Nanobody design against an OmpR/PhoB-type domain

A lysine on a target loop stood out at this site, contacted by a cluster of aspartates from the starting nanobody's CDR3. The target was an OmpR/PhoB-type domain-containing protein from Bacillota, possibly just one domain of it. All structures here were predicted, and every binding outcome was computed from them rather than measured.

Target sequence: MNPVEIDKHIFYDPEQKKLICDHKTIELTPYQTKILDLLVKADGHVVLRKDLMIALWQTEQYIGAGTLTTHISRLRQKLKKETGTPIICTAKGKGYYVPQTVEK

Starting nanobody: QVQLVESGGGLVQTGDSLRLSCAASGRNLSFEIMGWFRQAPGKERELVAAIIWSDGYTYYADFAKGRFTISRDNAKNMLYLRMSSLKPEDTAVYYCAADEYGDDIETEEDYDYWGQGTQVTVSS

Modelled complex:
Amino acid sequence: MNPVEIDKHIFYDPEQKKLICDHKTIELTPYQTKILDLLVKADGHVVLRKDLMIALWQTEQYIGAGTLTTHISRLRQKLKKETGTPIICTAKGKGYYVPQTVEK
Amino acid sequence: QVQLVESGGGLVQTGDSLRLSCAASGRNLSFEIMGWFRQAPGKERELVAAIIWSDGYTYYADFAKGRFTISRDNAKNMLYLRMSSLKPEDTAVYYCAADEYGDDIETEEDYDYWGQGTQVTVSS
Repeated sequence: MNPVEIDKHIFYDPEQKKLICDHKTIELTPYQTKILDLLVKADGHVVLRKDLMIALWQTEQYIGAGTLTTHISRLRQKLKKETGTPIICTAKGKGYYVPQTVEK
Repeated sequence: QVQLVESGGGLVQTGDSLRLSCAASGRNLSFEIMGWFRQAPGKERELVAAIIWSDGYTYYADFAKGRFTISRDNAKNMLYLRMSSLKPEDTAVYYCAADEYGDDIETEEDYDYWGQGTQVTVSS
């Protein structure tokens, strides 16, 4: 699989599960990596909160919704600090998405 | 539904500290995030700090880091903002806000419930 361009100078390598900005690898936690992988592979579509929770913890009911919000917030802050953009967008009441980048 | 009432605002001098409080009340209280926003004259309202109610995770705007502390009291359904080393540019109306879902802690539009605000004025 080829790296996916998320934004200018920002690429995600789905095979290595690595995020690259300006030729530097951005270190992510296992949860942050899983979240980003799911969102990028959705090709700009919304990934529902329940689907993310099931992928991460194999349940939506045992773990409070606030736990996912914490992980998303930390990931967005990390991305904003490292790349200048939070990358991840919110679909209120539904879930999250990474917008599909335009082709050149 | 959630009702939010702020208190603790007032006139203070540069360098002072101030503690804001927000009491949440209502039937079937159900919120995942609470936060403080502020709006200075002629400026857009901006996030100051927020907390995820279930696990206590906190987020701070850059200008608040190191000077402001958000905290909560689960038993009393209270949210607090302790502000220290206050500056004239901190002069604003401060709002308590909350949301049931907590999809996006950073974005004003994600917060459905709002207090009426409390004025903080920092004189030079």

Numbering runs sequentially along each chain, without an antibody scheme, making that lysine Lys92. Edited residues always belong to the binder, and the residues they touch belong to the target.

1. D55F and G102R changed the binder's Asp55 in CDR2, which hydrogen-bonded to target Thr70, and Gly102 in CDR3, whose backbone bonded to Thr69. The variant was predicted to bind worse and was dropped. It could not be placed reliably on the target. Either large side chain may have crowded these helical threonines.

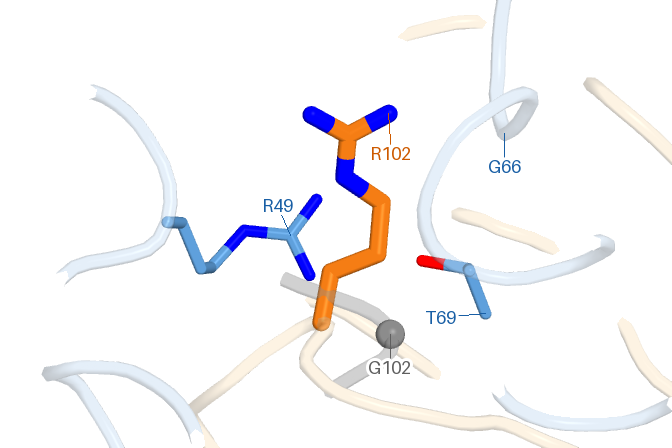
G102R is shown with the old residue in gray, the new one in orange, and target Arg49, Gly66 and Thr69 in blue. These views use one predicted model apiece and draw its polar contacts as dashes; a bond that most other predictions lack is treated as absent in the text.

2. S30N replaced a CDR1 serine that had no lasting contact with the target. Computed binding stayed about level, and the starting design was retained. Asparagine found no regular partner either, which probably explains why this polar swap mattered so little.

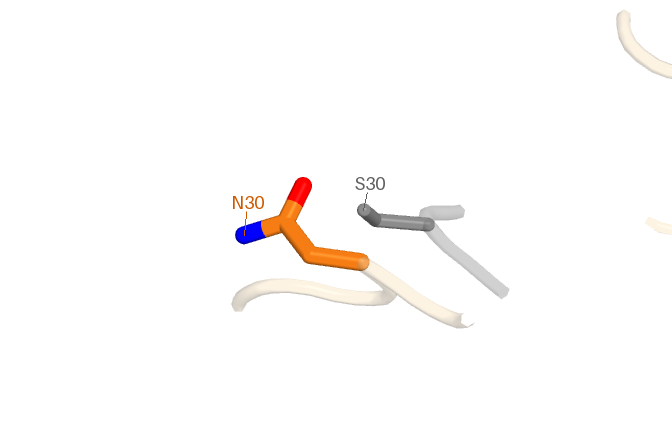
S30N is shown, with no target residue near enough to draw.

3. I105N altered a CDR3 isoleucine that only grazed target Ser73. The edit was predicted to be tolerated, with no real gain, and was not kept. Asn105 rested against Thr69, while binder Asp103 gained packing against Tyr96 and binder Glu106 a hydrogen bond to Ser73. These added contacts did not explain the flat result.

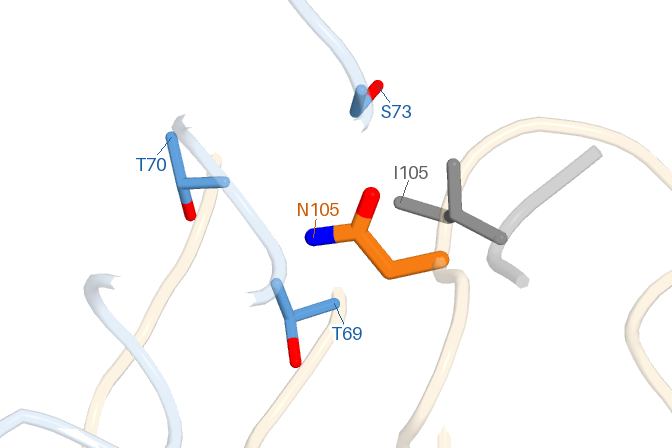
I105N is shown beside target Thr69, Thr70 and Ser73.

4. I52Q and D99A replaced Ile52 in CDR2, which lay against target Gly66, Thr69 and Thr70, and Asp99 in CDR3, which formed a salt bridge with Lys92. A predicted loss left the starting design in place. No dependable binding arrangement emerged. A polar amide at a packing position, the missing charge, or both could have been responsible.

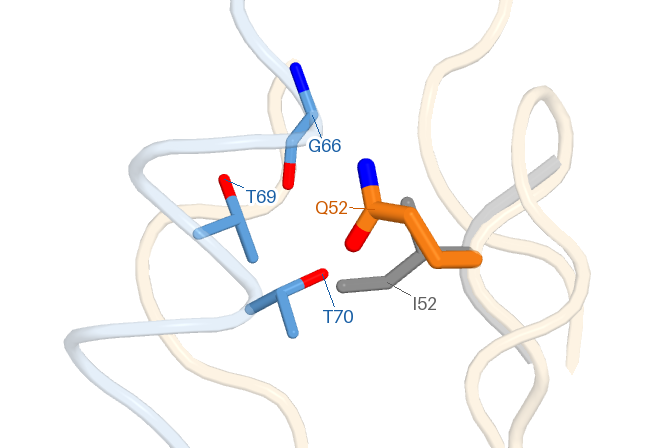
I52Q is laid onto the earlier design's pose, near target Gly66, Thr69 and Thr70.

5. I52V trimmed one carbon from the same isoleucine against target Gly66, Thr69 and Thr70. Computed binding went up sharply, making this the best design so far. Val52 still touched Gly66 and Thr69 but released Thr70. At target Lys92, a backbone hydrogen bond from binder Glu109 appeared and the Asp99 salt bridge disappeared. Valine probably fitted the tight space better while preserving a branched, nonpolar surface.

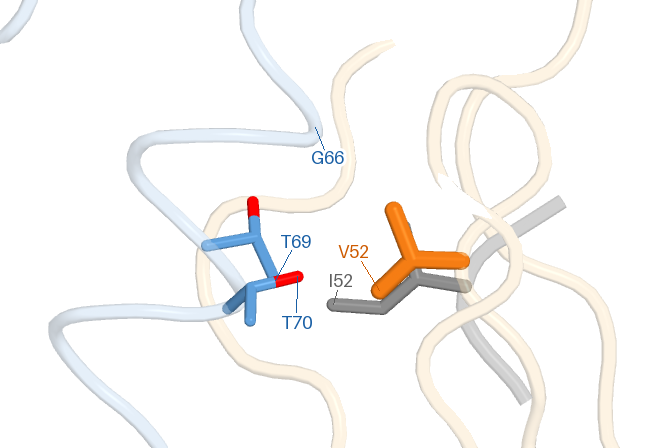
I52V is shown against target Gly66, Thr69 and Thr70.

6. I33D, S54R, Y59F and E109Y were made on the Val52 design. Binder Ile33 had brushed Thr69, Ser54 had brushed Gly66 and Thr67, Tyr59 had leaned on Gln77, and the Glu109 backbone had bonded to Lys92. The combination was predicted to bind far worse and was discarded. With no trustworthy complex, the cause remained open, though new charges at 33 and 54 may have been hard to accommodate against uncharged target residues.

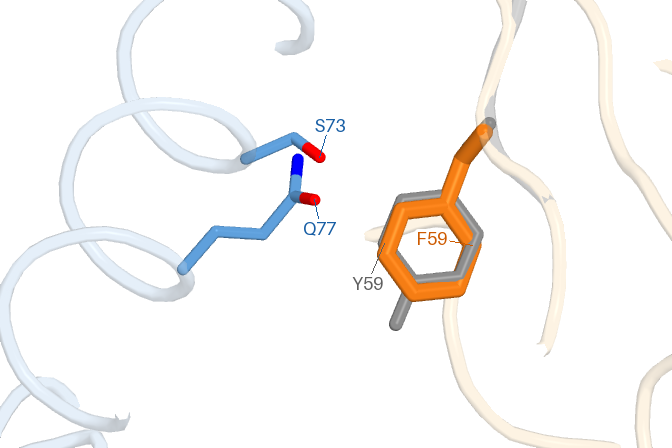
Y59F is overlaid on the earlier design's pose, with target Ser73 and Gln77.

7. E32Y, G102R, D104L and D112S removed three acids and a glycine. Binder Glu32 had touched Ala65 and hydrogen-bonded to the Gly66 backbone, Gly102 had bonded to Thr69, Asp104 had packed and bonded with Thr90, and Asp112 had paired with Lys92. By the model, the variant was much less likely to bind, and it was set aside. Its placement was uncertain. The shift toward positive charge plausibly clashed with a site rich in arginine and lysine.

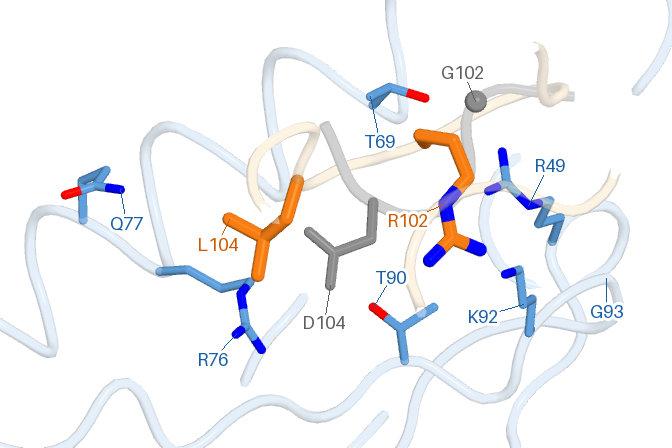
G102R and D104L are shown among target Arg49, Thr69, Arg76, Gln77, Thr90, Lys92 and Gly93.

8. Y57W and D104Y enlarged two interface residues. Tyr57 in CDR2 had lain across target Thr70, Ser73 and Arg74, hydrogen-bonding to Ser73 and Gln77, while Asp104 had engaged Thr90. Computed binding went down, so the pair was not adopted. Trp57 preserved the packing but lacked those hydrogen bonds. Tyr104 reached Ile72, Arg76, Ile88 and Thr90 and bonded to the Ile88 backbone, while binder Glu32 and Val52 left Gly66 for Thr69 and Thr67, respectively. Losing the Tyr57 hydroxyl may have outweighed the new packing, although neither edit was tested alone.

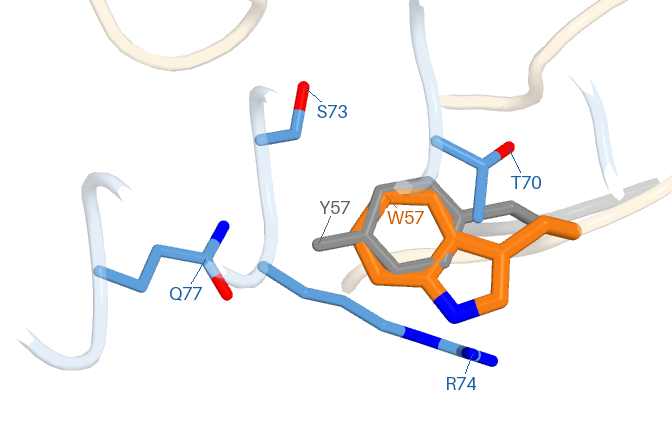
Y57W is shown with target Thr70, Ser73, Arg74 and Gln77.

9. D103G and D104Y replaced adjacent CDR3 acids. Asp103 had formed a salt bridge with target Arg49 and hydrogen bonds with Gly93 and Tyr96, and Asp104 had held Thr90. The pair was predicted to be advantageous and joined Val52 in the best design so far. The Gly103 backbone bonded to Arg76, and Tyr104 settled against Arg76, Pro86 and Ile88, bonding to the Ile88 backbone. Binder Glu32 took over Arg49 and bonded to Thr69, which Ile33 now also covered, while contacts with Gly66 and the Tyr57 bond to Ser73 were lost. Glycine may have let the loop bend to seat the tyrosine, but this variant also differed from trial 8 in retaining Tyr57.

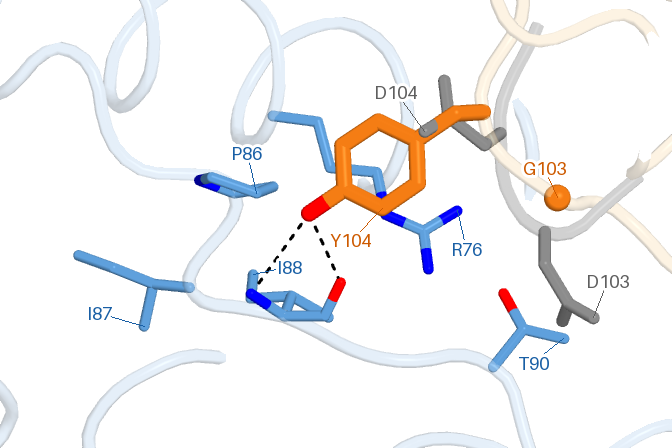
D103G and D104Y are shown with the old binder laid onto the new pose, near target Arg76, Pro86, Ile87, Ile88 and Thr90.

10. Y57S, Y59S, G102A and Y104L removed three rings and added a methyl group to a glycine. Binder Tyr57 had covered Thr70 and Arg74, Tyr59 had met Gln77, the Gly102 backbone had bonded to Arg76 and Tyr96, and Tyr104 had lain against Arg76, Pro86 and Ile88. The predicted loss was large, and none of the edits was kept. No convincing complex formed in the model, perhaps because aromatic surface was lost or alanine constrained the loop.

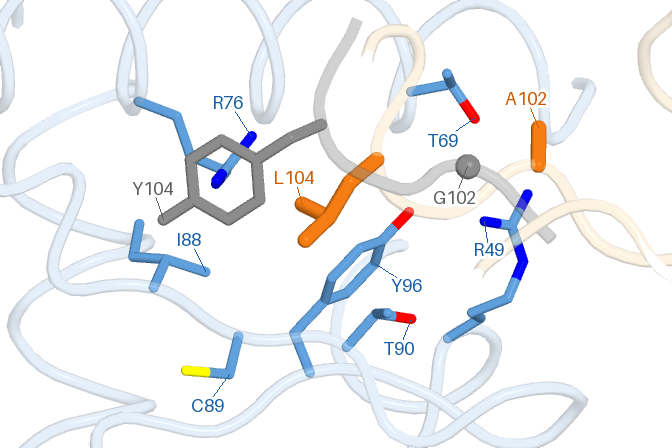
Y104L and G102A are shown with target residues including Arg76, Ile88, Thr90 and Tyr96.

11. E32L, S54N, D55G and Y57G changed CDR1 and CDR2. Glu32 had engaged target Arg49 and Thr69, Ser54 had skimmed Thr67, Asp55 had bonded to Thr70, and Tyr57 had rested on Thr70 and Arg74. Computed binding fell steeply, and the variant was dropped. Its position could not be settled. Leucine cannot form a salt bridge and glycine has no side chain to offer, so several anchors probably vanished together.

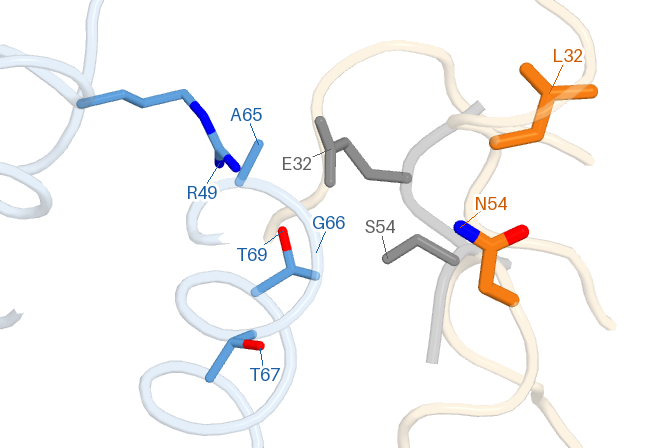
E32L and S54N are laid onto the earlier design's pose, near target Arg49, Ala65, Gly66, Thr67 and Thr69.

12. S54T, G102D, G103R and Y104D altered the serine near target Thr67, both glycines whose backbones held Arg76, and the tyrosine against Arg76, Pro86 and Ile88. Together they were predicted to be severely damaging and were rejected. Thr54 packed against Thr67, but Asp102 and Arg103 made only glancing contacts. Asp104 paired with Arg76 and bonded to Thr90, binder Asp99 regained Lys92, and binder Ile105 lost its packing on Ser73. The new salt bridges apparently could not replace the backbone bonds and ring packing.

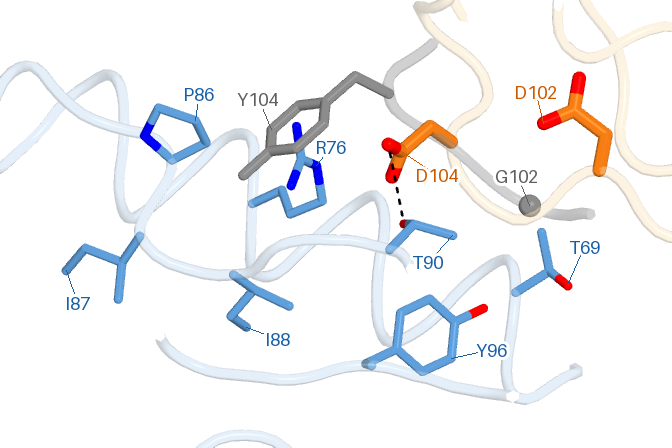
G102D and Y104D are shown with target residues including Thr69, Arg76, Ile88, Thr90 and Tyr96.

13. S30N, S54G, Y101W and D112G spanned all three binder loops. Ser30 had lacked a stable partner, Ser54 had grazed target Thr67, Tyr101 had lain on Lys92 and Gly93, and Asp112 had formed a salt bridge with Lys92. This variant was predicted to bind better, and all four edits entered the best design so far. Asn30, Gly54 and Trp101 repeated their predecessors' contact patterns, while Gly112 let go of the target. The contacts did not explain the gain. A broader ring at 101 may have helped, but that edit was never isolated.

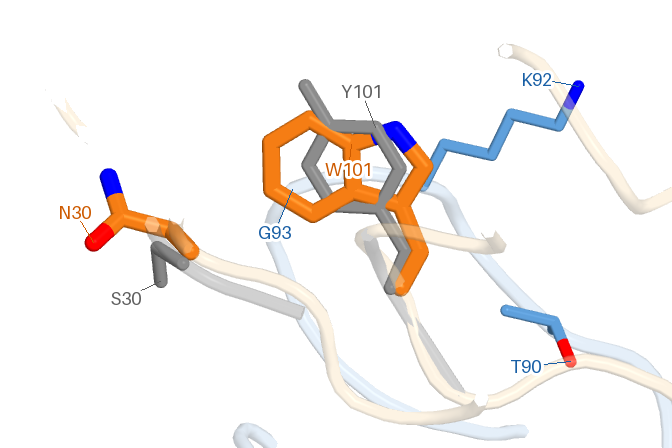
Y101W and S30N are shown, with target Thr90, Lys92 and Gly93.

14. D55Q and G102T replaced Asp55, by now hydrogen-bonded to target Thr67 and Thr70, and Gly102, whose backbone held Arg76 and Tyr96. The model made binding far less likely, and the pair was not carried forward. There was no reliable complex to inspect. Glutamine may have been too long for the threonine contacts, or branched Thr102 may have distorted CDR3.

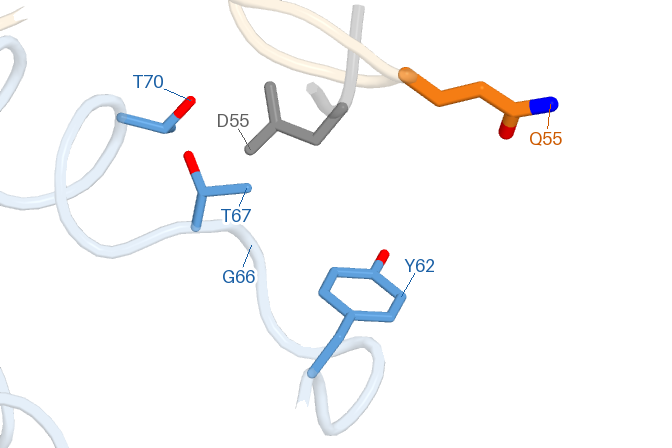
D55Q is overlaid on the earlier design's pose, beside target Tyr62, Gly66, Thr67 and Thr70.

15. V52A shortened the valine resting on target Thr69. This single edit brought a large predicted loss, so valine stayed. The alanine variant had no well-defined placement. Taken with trial 5, this suggested a narrow size preference, with isoleucine too bulky and alanine too small to fill the space.

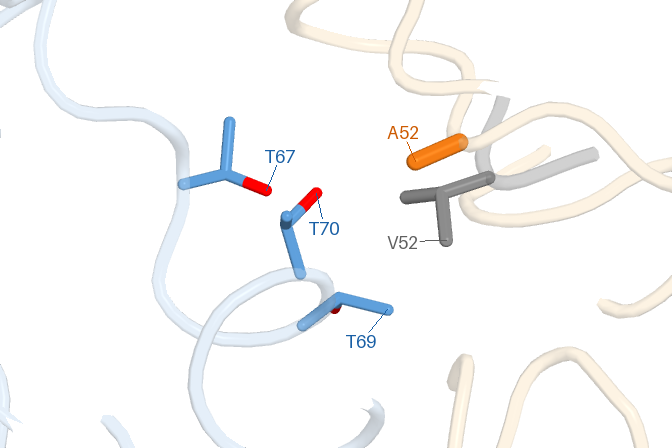
V52A is shown near target Thr67, Thr69 and Thr70.

16. V52N and Y104F put a polar residue in place of the valine on target Thr69 and removed the tyrosine hydroxyl bonded to the Ile88 backbone. Computed binding dropped greatly, and neither edit was kept. The binder shifted, with Asn52 bonding to Gly66 and Thr70, and Phe104 touching Ile72, Arg76, Ile88, Cys89, Thr90 and Tyr96. Binder Asp99 and Trp101 gained contacts, but Ile33 left Thr69, and Gly102 and Gly103 lost their bonds to Arg76. Either edit could have caused the shift, and the wider packing seemingly did not compensate.

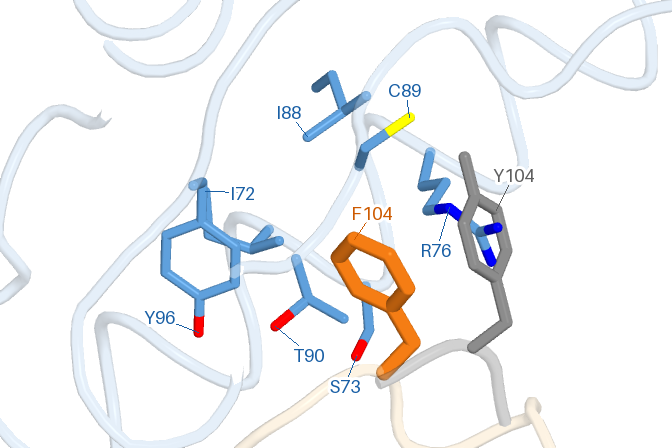
Y104F is shown among target Ile72, Ser73, Arg76, Ile88, Cys89, Thr90 and Tyr96.

The best design overall came from trial 13 and carried S30N, I52V, S54G, Y101W, D103G, D104Y and D112G. It was predicted to bind far better than the start, with a confidently modelled interface.

Final nanobody: QVQLVESGGGLVQTGDSLRLSCAASGRNLNFEIMGWFRQAPGKERELVAAIVWGDGYTYYADFAKGRFTISRDNAKNMLYLRMSSLKPEDTAVYYCAADEWGGYIETEEDYGYWGQGTQVTVSS

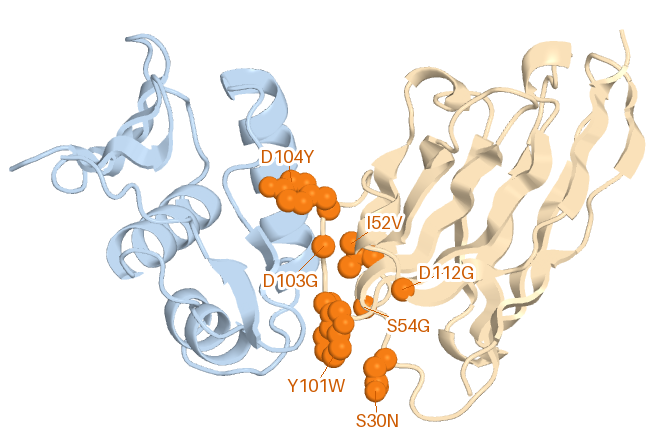
The whole final complex is shown with the target in pale blue, the binder in pale orange, and side chains that differ from the start as orange spheres.

For this target, the predictions favored a compact, branched, nonpolar residue at binder position 52 against Thr69. Valine there was the only preference established by single edits. In CDR3 they favored glycines at 102 and 103, presenting backbone to target Arg76, followed by Tyr104, which both packed and hydrogen-bonded at Ile88. An aromatic residue at 101 covered Lys92 and Gly93, and the best design needed no salt bridge to that lysine.

Around this core, the favored binder placed Glu32 against Arg49, Ile33 on Thr69, Asp55 at Thr67 and Thr70, Tyr57 and Tyr59 along the target helix, and Glu106 against Lys80. The predictions argued against resizing Val52 and, with less certainty because edits came in groups, against adding a side chain at 102, stripping the interface tyrosines of rings or hydroxyls, or bringing arginines to this already basic surface.